Recognition of an Acetobacteraceae phosphoribosyltransferase by a helical minibinder

A protein surface that mixes hydrocarbon, exposed backbone and charge poses a threefold problem: a partner must cover the nonpolar atoms, replace the hydrogen bonds of displaced water, and accommodate the ions. The site on this phosphoribosyltransferase from Acetobacteraceae was such a surface, assembled from helix, strands and loops. Its partner was an 88-residue minibinder.

Target sequence: MSTLPFWQTFAPDVALKPPYTDRYRVQVGNRHLDLPLRVLPRKDRAVSSLLVNQTSFEVMDVLCGELVAIARSLQPDLIVGMPTLGLGLAAAVARGCGLARYVPLSTSRKFWYDEALSAPLSSITSPDNVKNLYLDPNLLPLLKSAQKIIIVDDVVSTGQSLAAGVNVLAAAEVSPCAALCVMTQSDRWKDRFSFPVLSCFSSPLFERVQDGWVEQKSVS

Starting binder sequence: MAERMTPEEREDLRQLKEQAEKQRETSSHSDSSQLAMVALILQNGIEDPEADFEAVGRVALRLARQHLADSPERRELLERFEERLKRR

All structures and binding outcomes described here were predicted by computation, and none was measured. Each variant was made from, and compared with, the best design so far, called the parent.

At the start, the binder's second helix lay against the target segment from Trp189 to Leu198 and reached target Ser73 and Leu74. Its third helix met target Glu66, Ala69 and Ile70, along with Gln27 and the stretch from Ser199 to Ser202.

The mutation S33R made the binder bind better, according to the prediction. Ser33, in the second helix, had only grazed target Pro196. Arginine lay along target Ser194 and Phe195 and hydrogen bonded to the backbone of Phe193. Its longer reach into this loop apparently outweighed the loss of a hydrogen bond between binder Ser30 and target Asp191, and the variant became the parent.

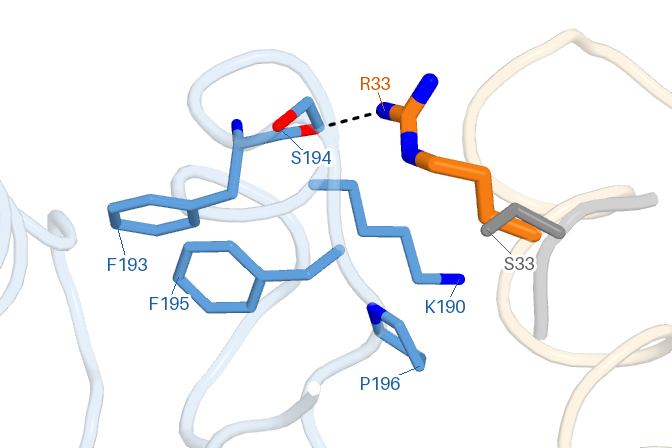
S33R beside target Phe193 to Pro196, with the old side chain in gray, the new one in orange and target residues in blue. Here and below, any dashes link polar atoms that lie close in one sampled model; a bond that most other predictions lack is treated as absent in the text.

With M37F, binding was expected to fall far below that of the parent. Met37, also in the second helix, had rested against target Leu74, Pro196 and Leu198, whereas phenylalanine kept only Pro196. Hydrogen bonds from binder Gln34 to target Val197 and from binder Gln66 to target Ser202 also disappeared. A rigid ring probably could not follow this nonpolar patch as flexible methionine did, and Met37 stayed.

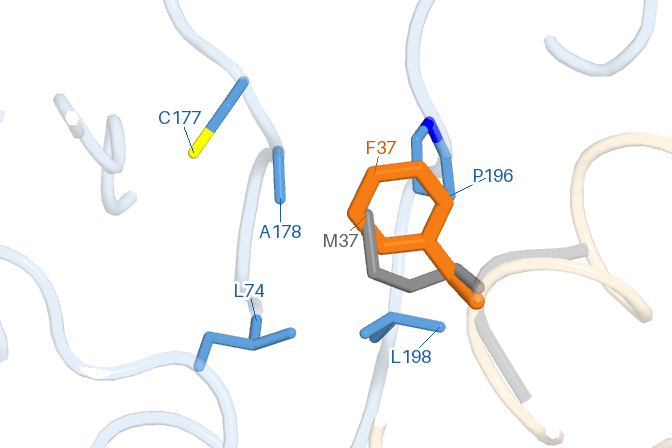
M37F near target Leu74, Pro196 and Leu198.

The V59A variant was modelled as binding much less strongly than the parent and was set aside. Val59, in the third helix, had touched target Ala69, while alanine touched both Ala69 and Ile70. The contacts did not explain the result, although a smaller side chain may have buried less nonpolar surface.

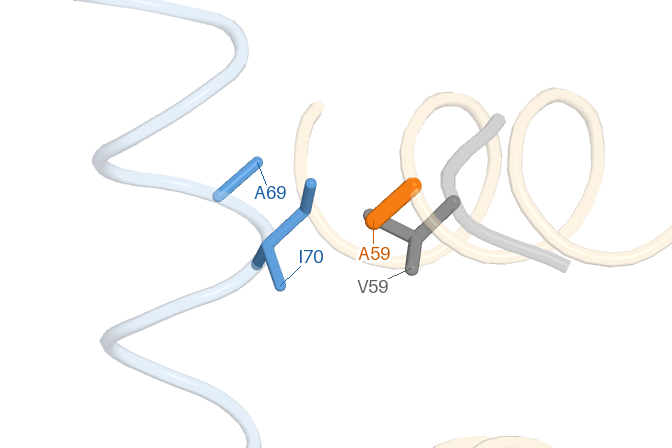
V59A opposite target Ala69 and Ile70.

Q66V was expected to weaken the complex. The amide of Gln66, further along the third helix, had hydrogen bonded to target Ser199 and Ser202. Valine, which is shorter and has no polar side-chain group, made no lasting contact. Those missing bonds were the likely cost, and glutamine was retained.

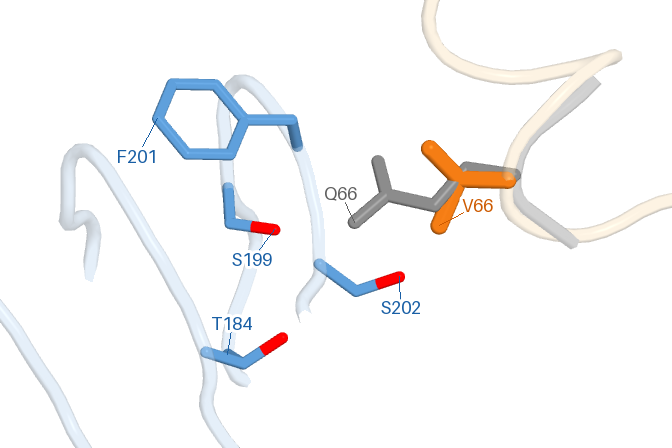
Q66V near target Ser199, Phe201 and Ser202.

R62V was predicted to strengthen binding. Arg62 of the third helix had touched target Cys200 and Phe201 and hydrogen bonded to the Cys200 backbone. Valine merely rested against Cys200, but its neighbors gained: binder Val59 met target Ile70, binder Arg65 leaned on target Gln27, and binder Gln66 bonded to the Cys200 backbone. The compact side chain may have let the whole helix seat better. R62V was carried forward with S33R.

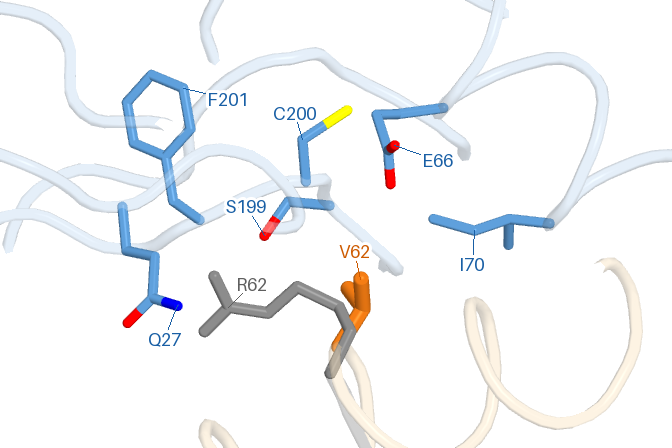
R62V among target Gln27, Ile70, Cys200 and Phe201.

R58M made the binder a far better partner in the prediction. Arg58, a turn earlier in the same helix, had formed a salt bridge with target Glu66, whereas methionine lay against target Gly29. Binder Arg65 gained a hydrogen bond to the Gly29 backbone, and binder Ser30 recovered its bond to target Asp191. A salt bridge must repay the cost of stripping water from its charges, so a neutral contact was plausibly the better bargain here. The parent became S33R+R58M+R62V.

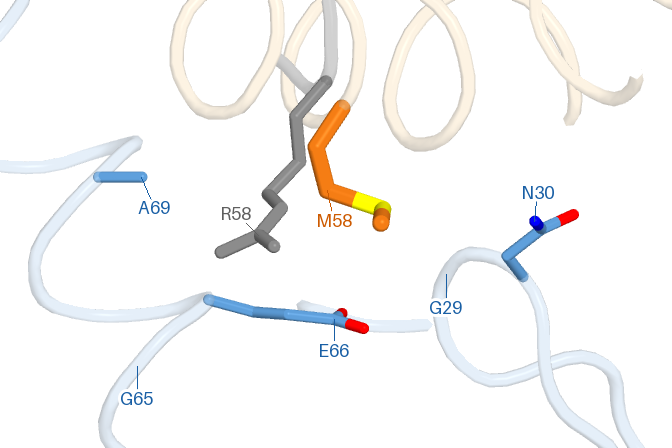
R58M with target Gly29, Asn30 and Glu66.

Once Q34R was introduced, binding was expected to decrease sharply. Gln34, in the second helix, had fitted against target Trp189 and Pro196 while hydrogen bonding to the backbone of Val197. The variant could not be placed reliably on the target, so its contacts were unknown. Arginine presumably could not reproduce the fit of the neutral amide, and it was discarded.

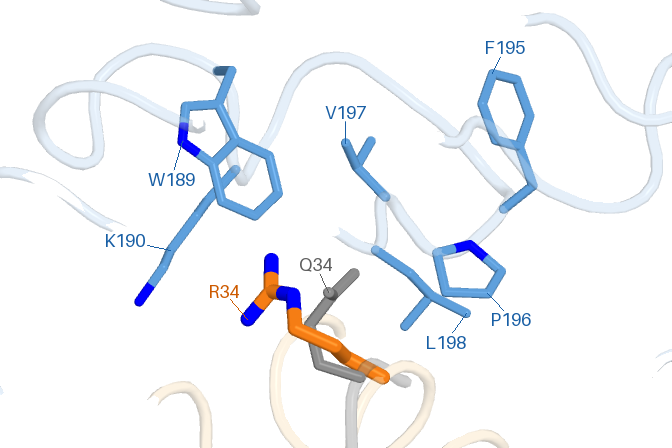
Q34R, laid onto the parent's pose, near target Trp189, Pro196 and Val197.

The R65Y variant appeared, as computed, to bind less strongly than the parent. Tyrosine preserved the third helix's contact with target Gln27 but lacked the hydrogen bonds that Arg65 had made to that residue and to the Gly29 backbone. A new contact between binder Val62 and target Glu66 seemingly did not compensate, and arginine remained.

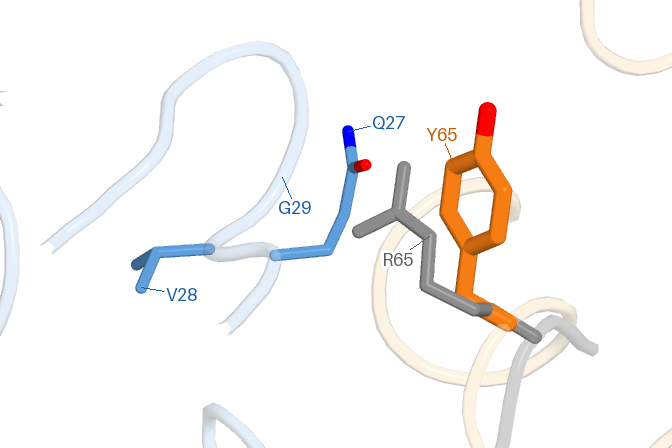
R65Y alongside target Gln27, Val28 and Gly29.

S28D was expected to leave the complex about as stable as before. Neither serine nor aspartate at this binder loop position engaged the target steadily. Nearby, binder Ser30 exchanged its hydrogen bond to target Asp191 for one to the Lys190 backbone. The mutation was not adopted.

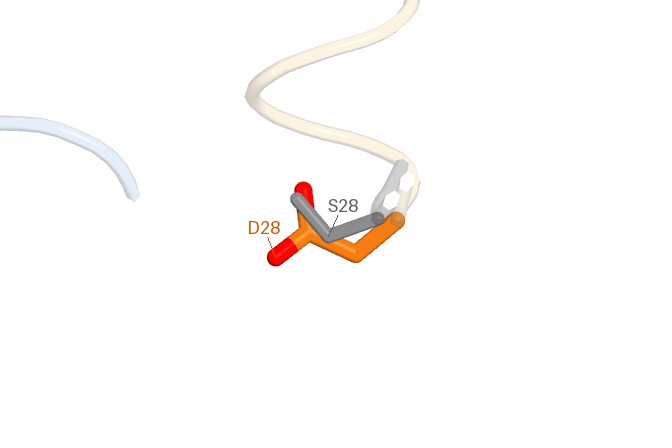
S28D, with no target residue close enough to be drawn.

S32A was predicted to leave binding essentially unchanged. Although position 32 belonged to the second helix, neither side chain made a persistent target contact, so the hydroxyl probably contributed little. The parent was kept.

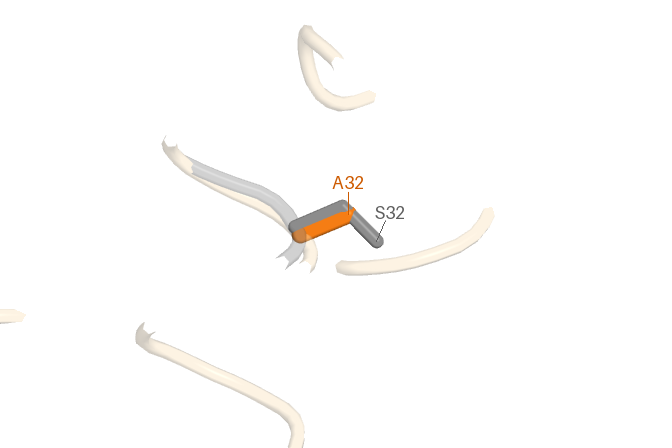
S32A, with no target residue within drawing distance.

S30A made no appreciable difference to predicted binding and was not carried forward. Alanine, like the second-helix serine it replaced, touched target Lys190, but it could not hydrogen bond to Asp191. That bond therefore seemed dispensable, consistent with its earlier loss under S33R.

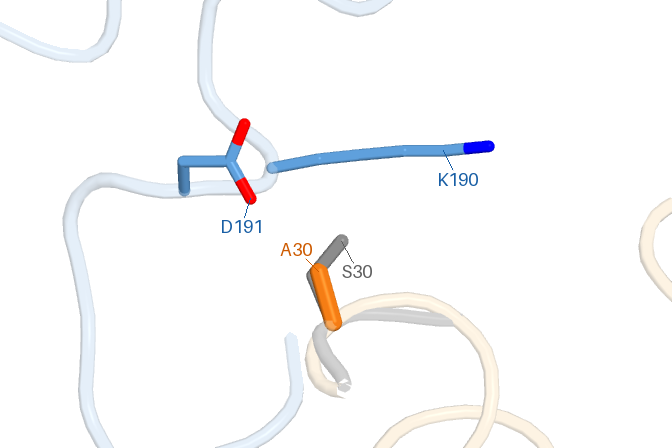
S30A next to target Lys190 and Asp191.

With D31L, affinity was expected to drop steeply relative to the parent. Asp31 of the second helix had formed a salt bridge with target Lys190, while leucine only brushed Asp191. The binder shifted, and although it found new contacts with target Phe195 and Ser73, its Ser30 and Arg33 lost their hydrogen bonds to the target loop. This charge pair may have held the helix in register, and Asp31 was retained.

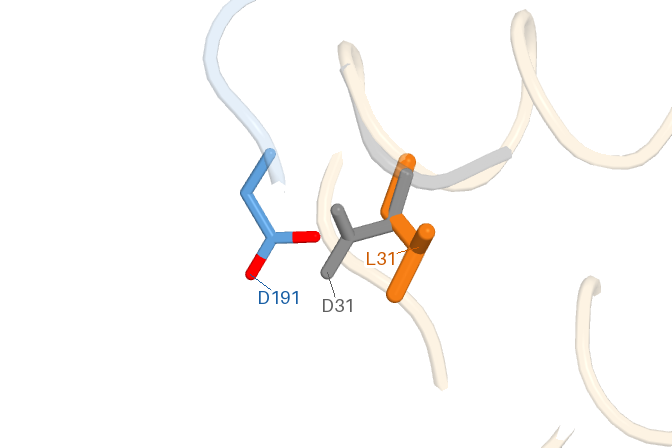
D31L near target Asp191, with the old binder laid onto the new pose.

The Q34L variant was computed to bind far less strongly than the parent and was dropped. No trustworthy placement emerged to show what became of glutamine's contacts with target Trp189, Pro196 and Val197. Since both a charged and a nonpolar replacement fared badly, the site probably required the size and hydrogen bonding of glutamine together.

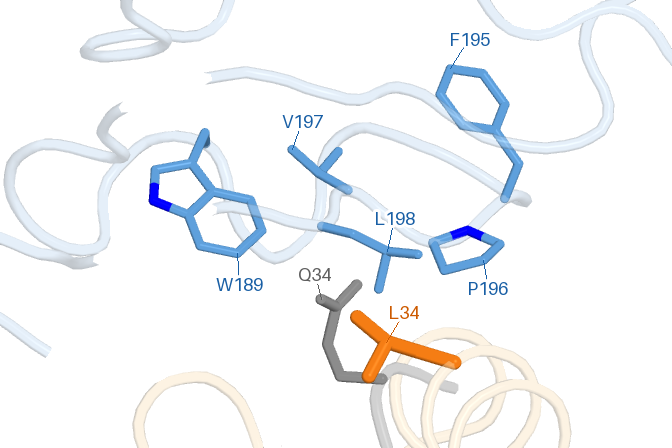
Q34L with target Trp189, Pro196 and Val197.

R33K was expected to leave the strength of the complex much as it was. Lysine reproduced arginine's hydrogen bond to the target Phe193 backbone and its contacts with Ser194, Phe195 and Pro196. A long chain ending in a cationic donor thus seemed sufficient. The parent kept arginine.

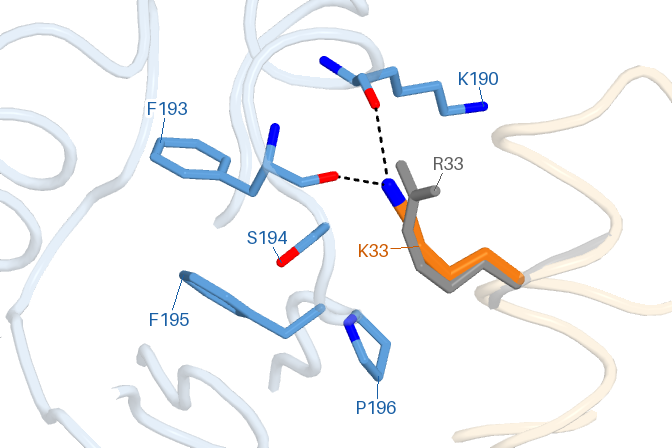
R33K along target Phe193, Ser194, Phe195 and Pro196.

M37H was predicted to weaken binding greatly and was rejected. Histidine kept methionine's contact with target Pro196 but lost Leu74 and Leu198. Binder Ile41 picked up Leu198, yet binder Arg33 parted from target Phe195 and Pro196. Like phenylalanine, histidine placed a flat ring where a pliable chain had been, and its polarity may have added to the mismatch.

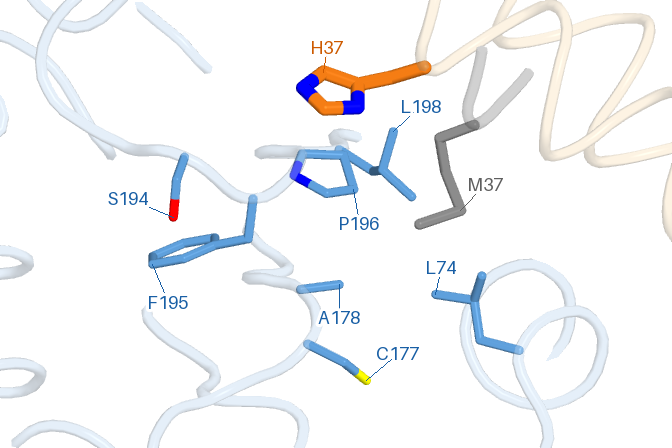
M37H facing target Leu74, Pro196 and Leu198.

M37F, now tried in the parent carrying S33R+R58M+R62V, again made predicted binding far worse. The ring once more touched target Pro196 without Leu74 or Leu198, and binder Arg33 lost its contact with Pro196. The recurrence suggested a local misfit that changes in the third helix did not relieve. Methionine stayed.

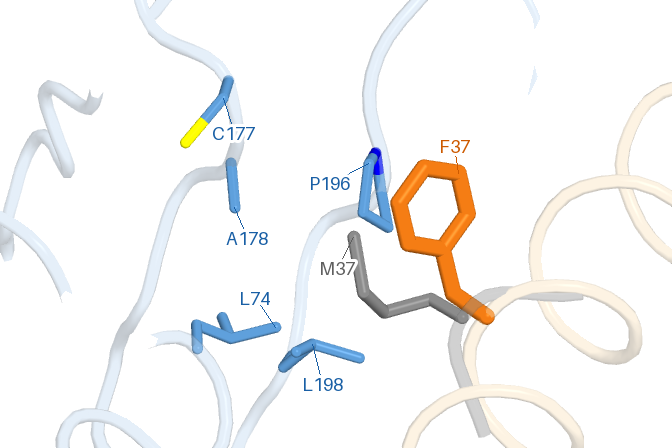
M37F among target Leu74, Cys177, Pro196 and Leu198.

With A55E, binding was expected to stay level with the parent. Ala55, in the third helix, had scarcely reached target Ala69, whereas glutamate lay against it and formed a salt bridge with target Arg72. The attraction may have just offset the cost of desolvating and ordering the side chains. The mutation was not taken up.

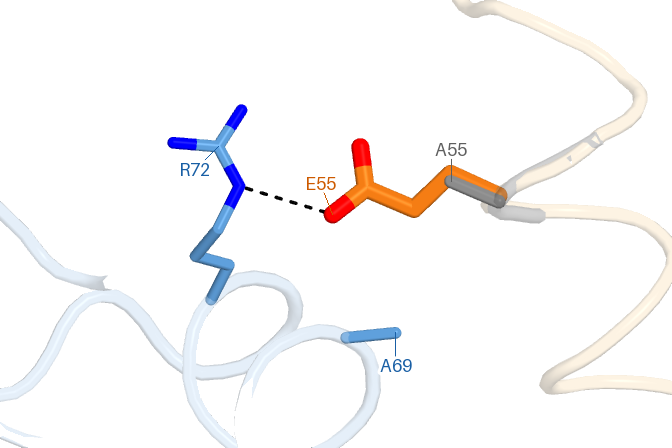
A55E opposite target Ala69 and Arg72.

The V62I variant was modelled as binding about as strongly as the parent. Isoleucine maintained valine's contact with target Cys200 and also reached Glu66. There appeared to be room for the extra carbon but little reward for it, and valine remained.

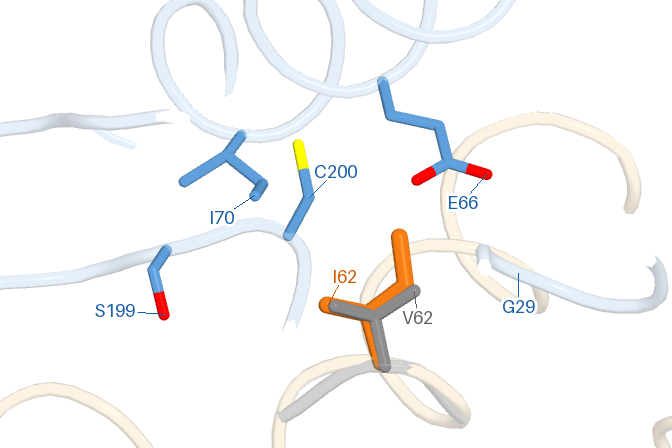
V62I near target Glu66, Ile70 and Cys200.

The best design overall was S33R+R58M+R62V, which was predicted to bind far better than the starting binder and had a confidently modelled interface.

Final binder sequence: MAERMTPEEREDLRQLKEQAEKQRETSSHSDSRQLAMVALILQNGIEDPEADFEAVGMVALVLARQHLADSPERRELLERFEERLKRR

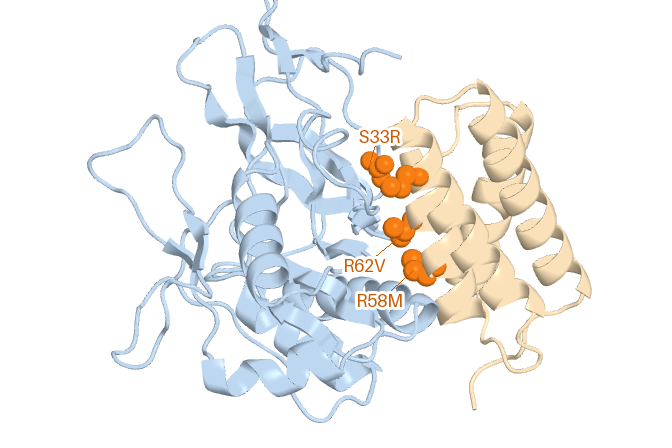
The whole final complex, with the target in pale blue, the binder in pale orange and the side chains of S33R+R58M+R62V as orange spheres.

On the binder's second helix, the predictions favored aspartate at 31 to pair with target Lys190, arginine or lysine at 33 to reach the target Phe193 backbone, glutamine at 34 to bond to the target Val197 backbone, and flexible methionine at 37 to cover target Leu74, Pro196 and Leu198. On the third helix, they favored methionine at 58, valine at 59 and valine or isoleucine at 62, followed by hydrogen-bonding side chains: Arg65 for target Gln27 and Gly29, and Gln66 for target Ser199, Cys200 and Ser202. Binder Ile41 and Asn44 also engaged the target around Ser73, and binder Lys86 paired with target Asp13, but these were never varied.

The predictions disfavored rings at binder positions 37 and 65, arginine at 34, 58 and 62, alanine at 59, and hydrocarbon in place of the polar groups at 31, 34 and 66. The changes tried at 28, 30, 32 and 55 mattered little. Overall, they favored well-fitted nonpolar side chains flanked by hydrogen bonds to the target's backbone, with the worth of a salt bridge depending on where it sat.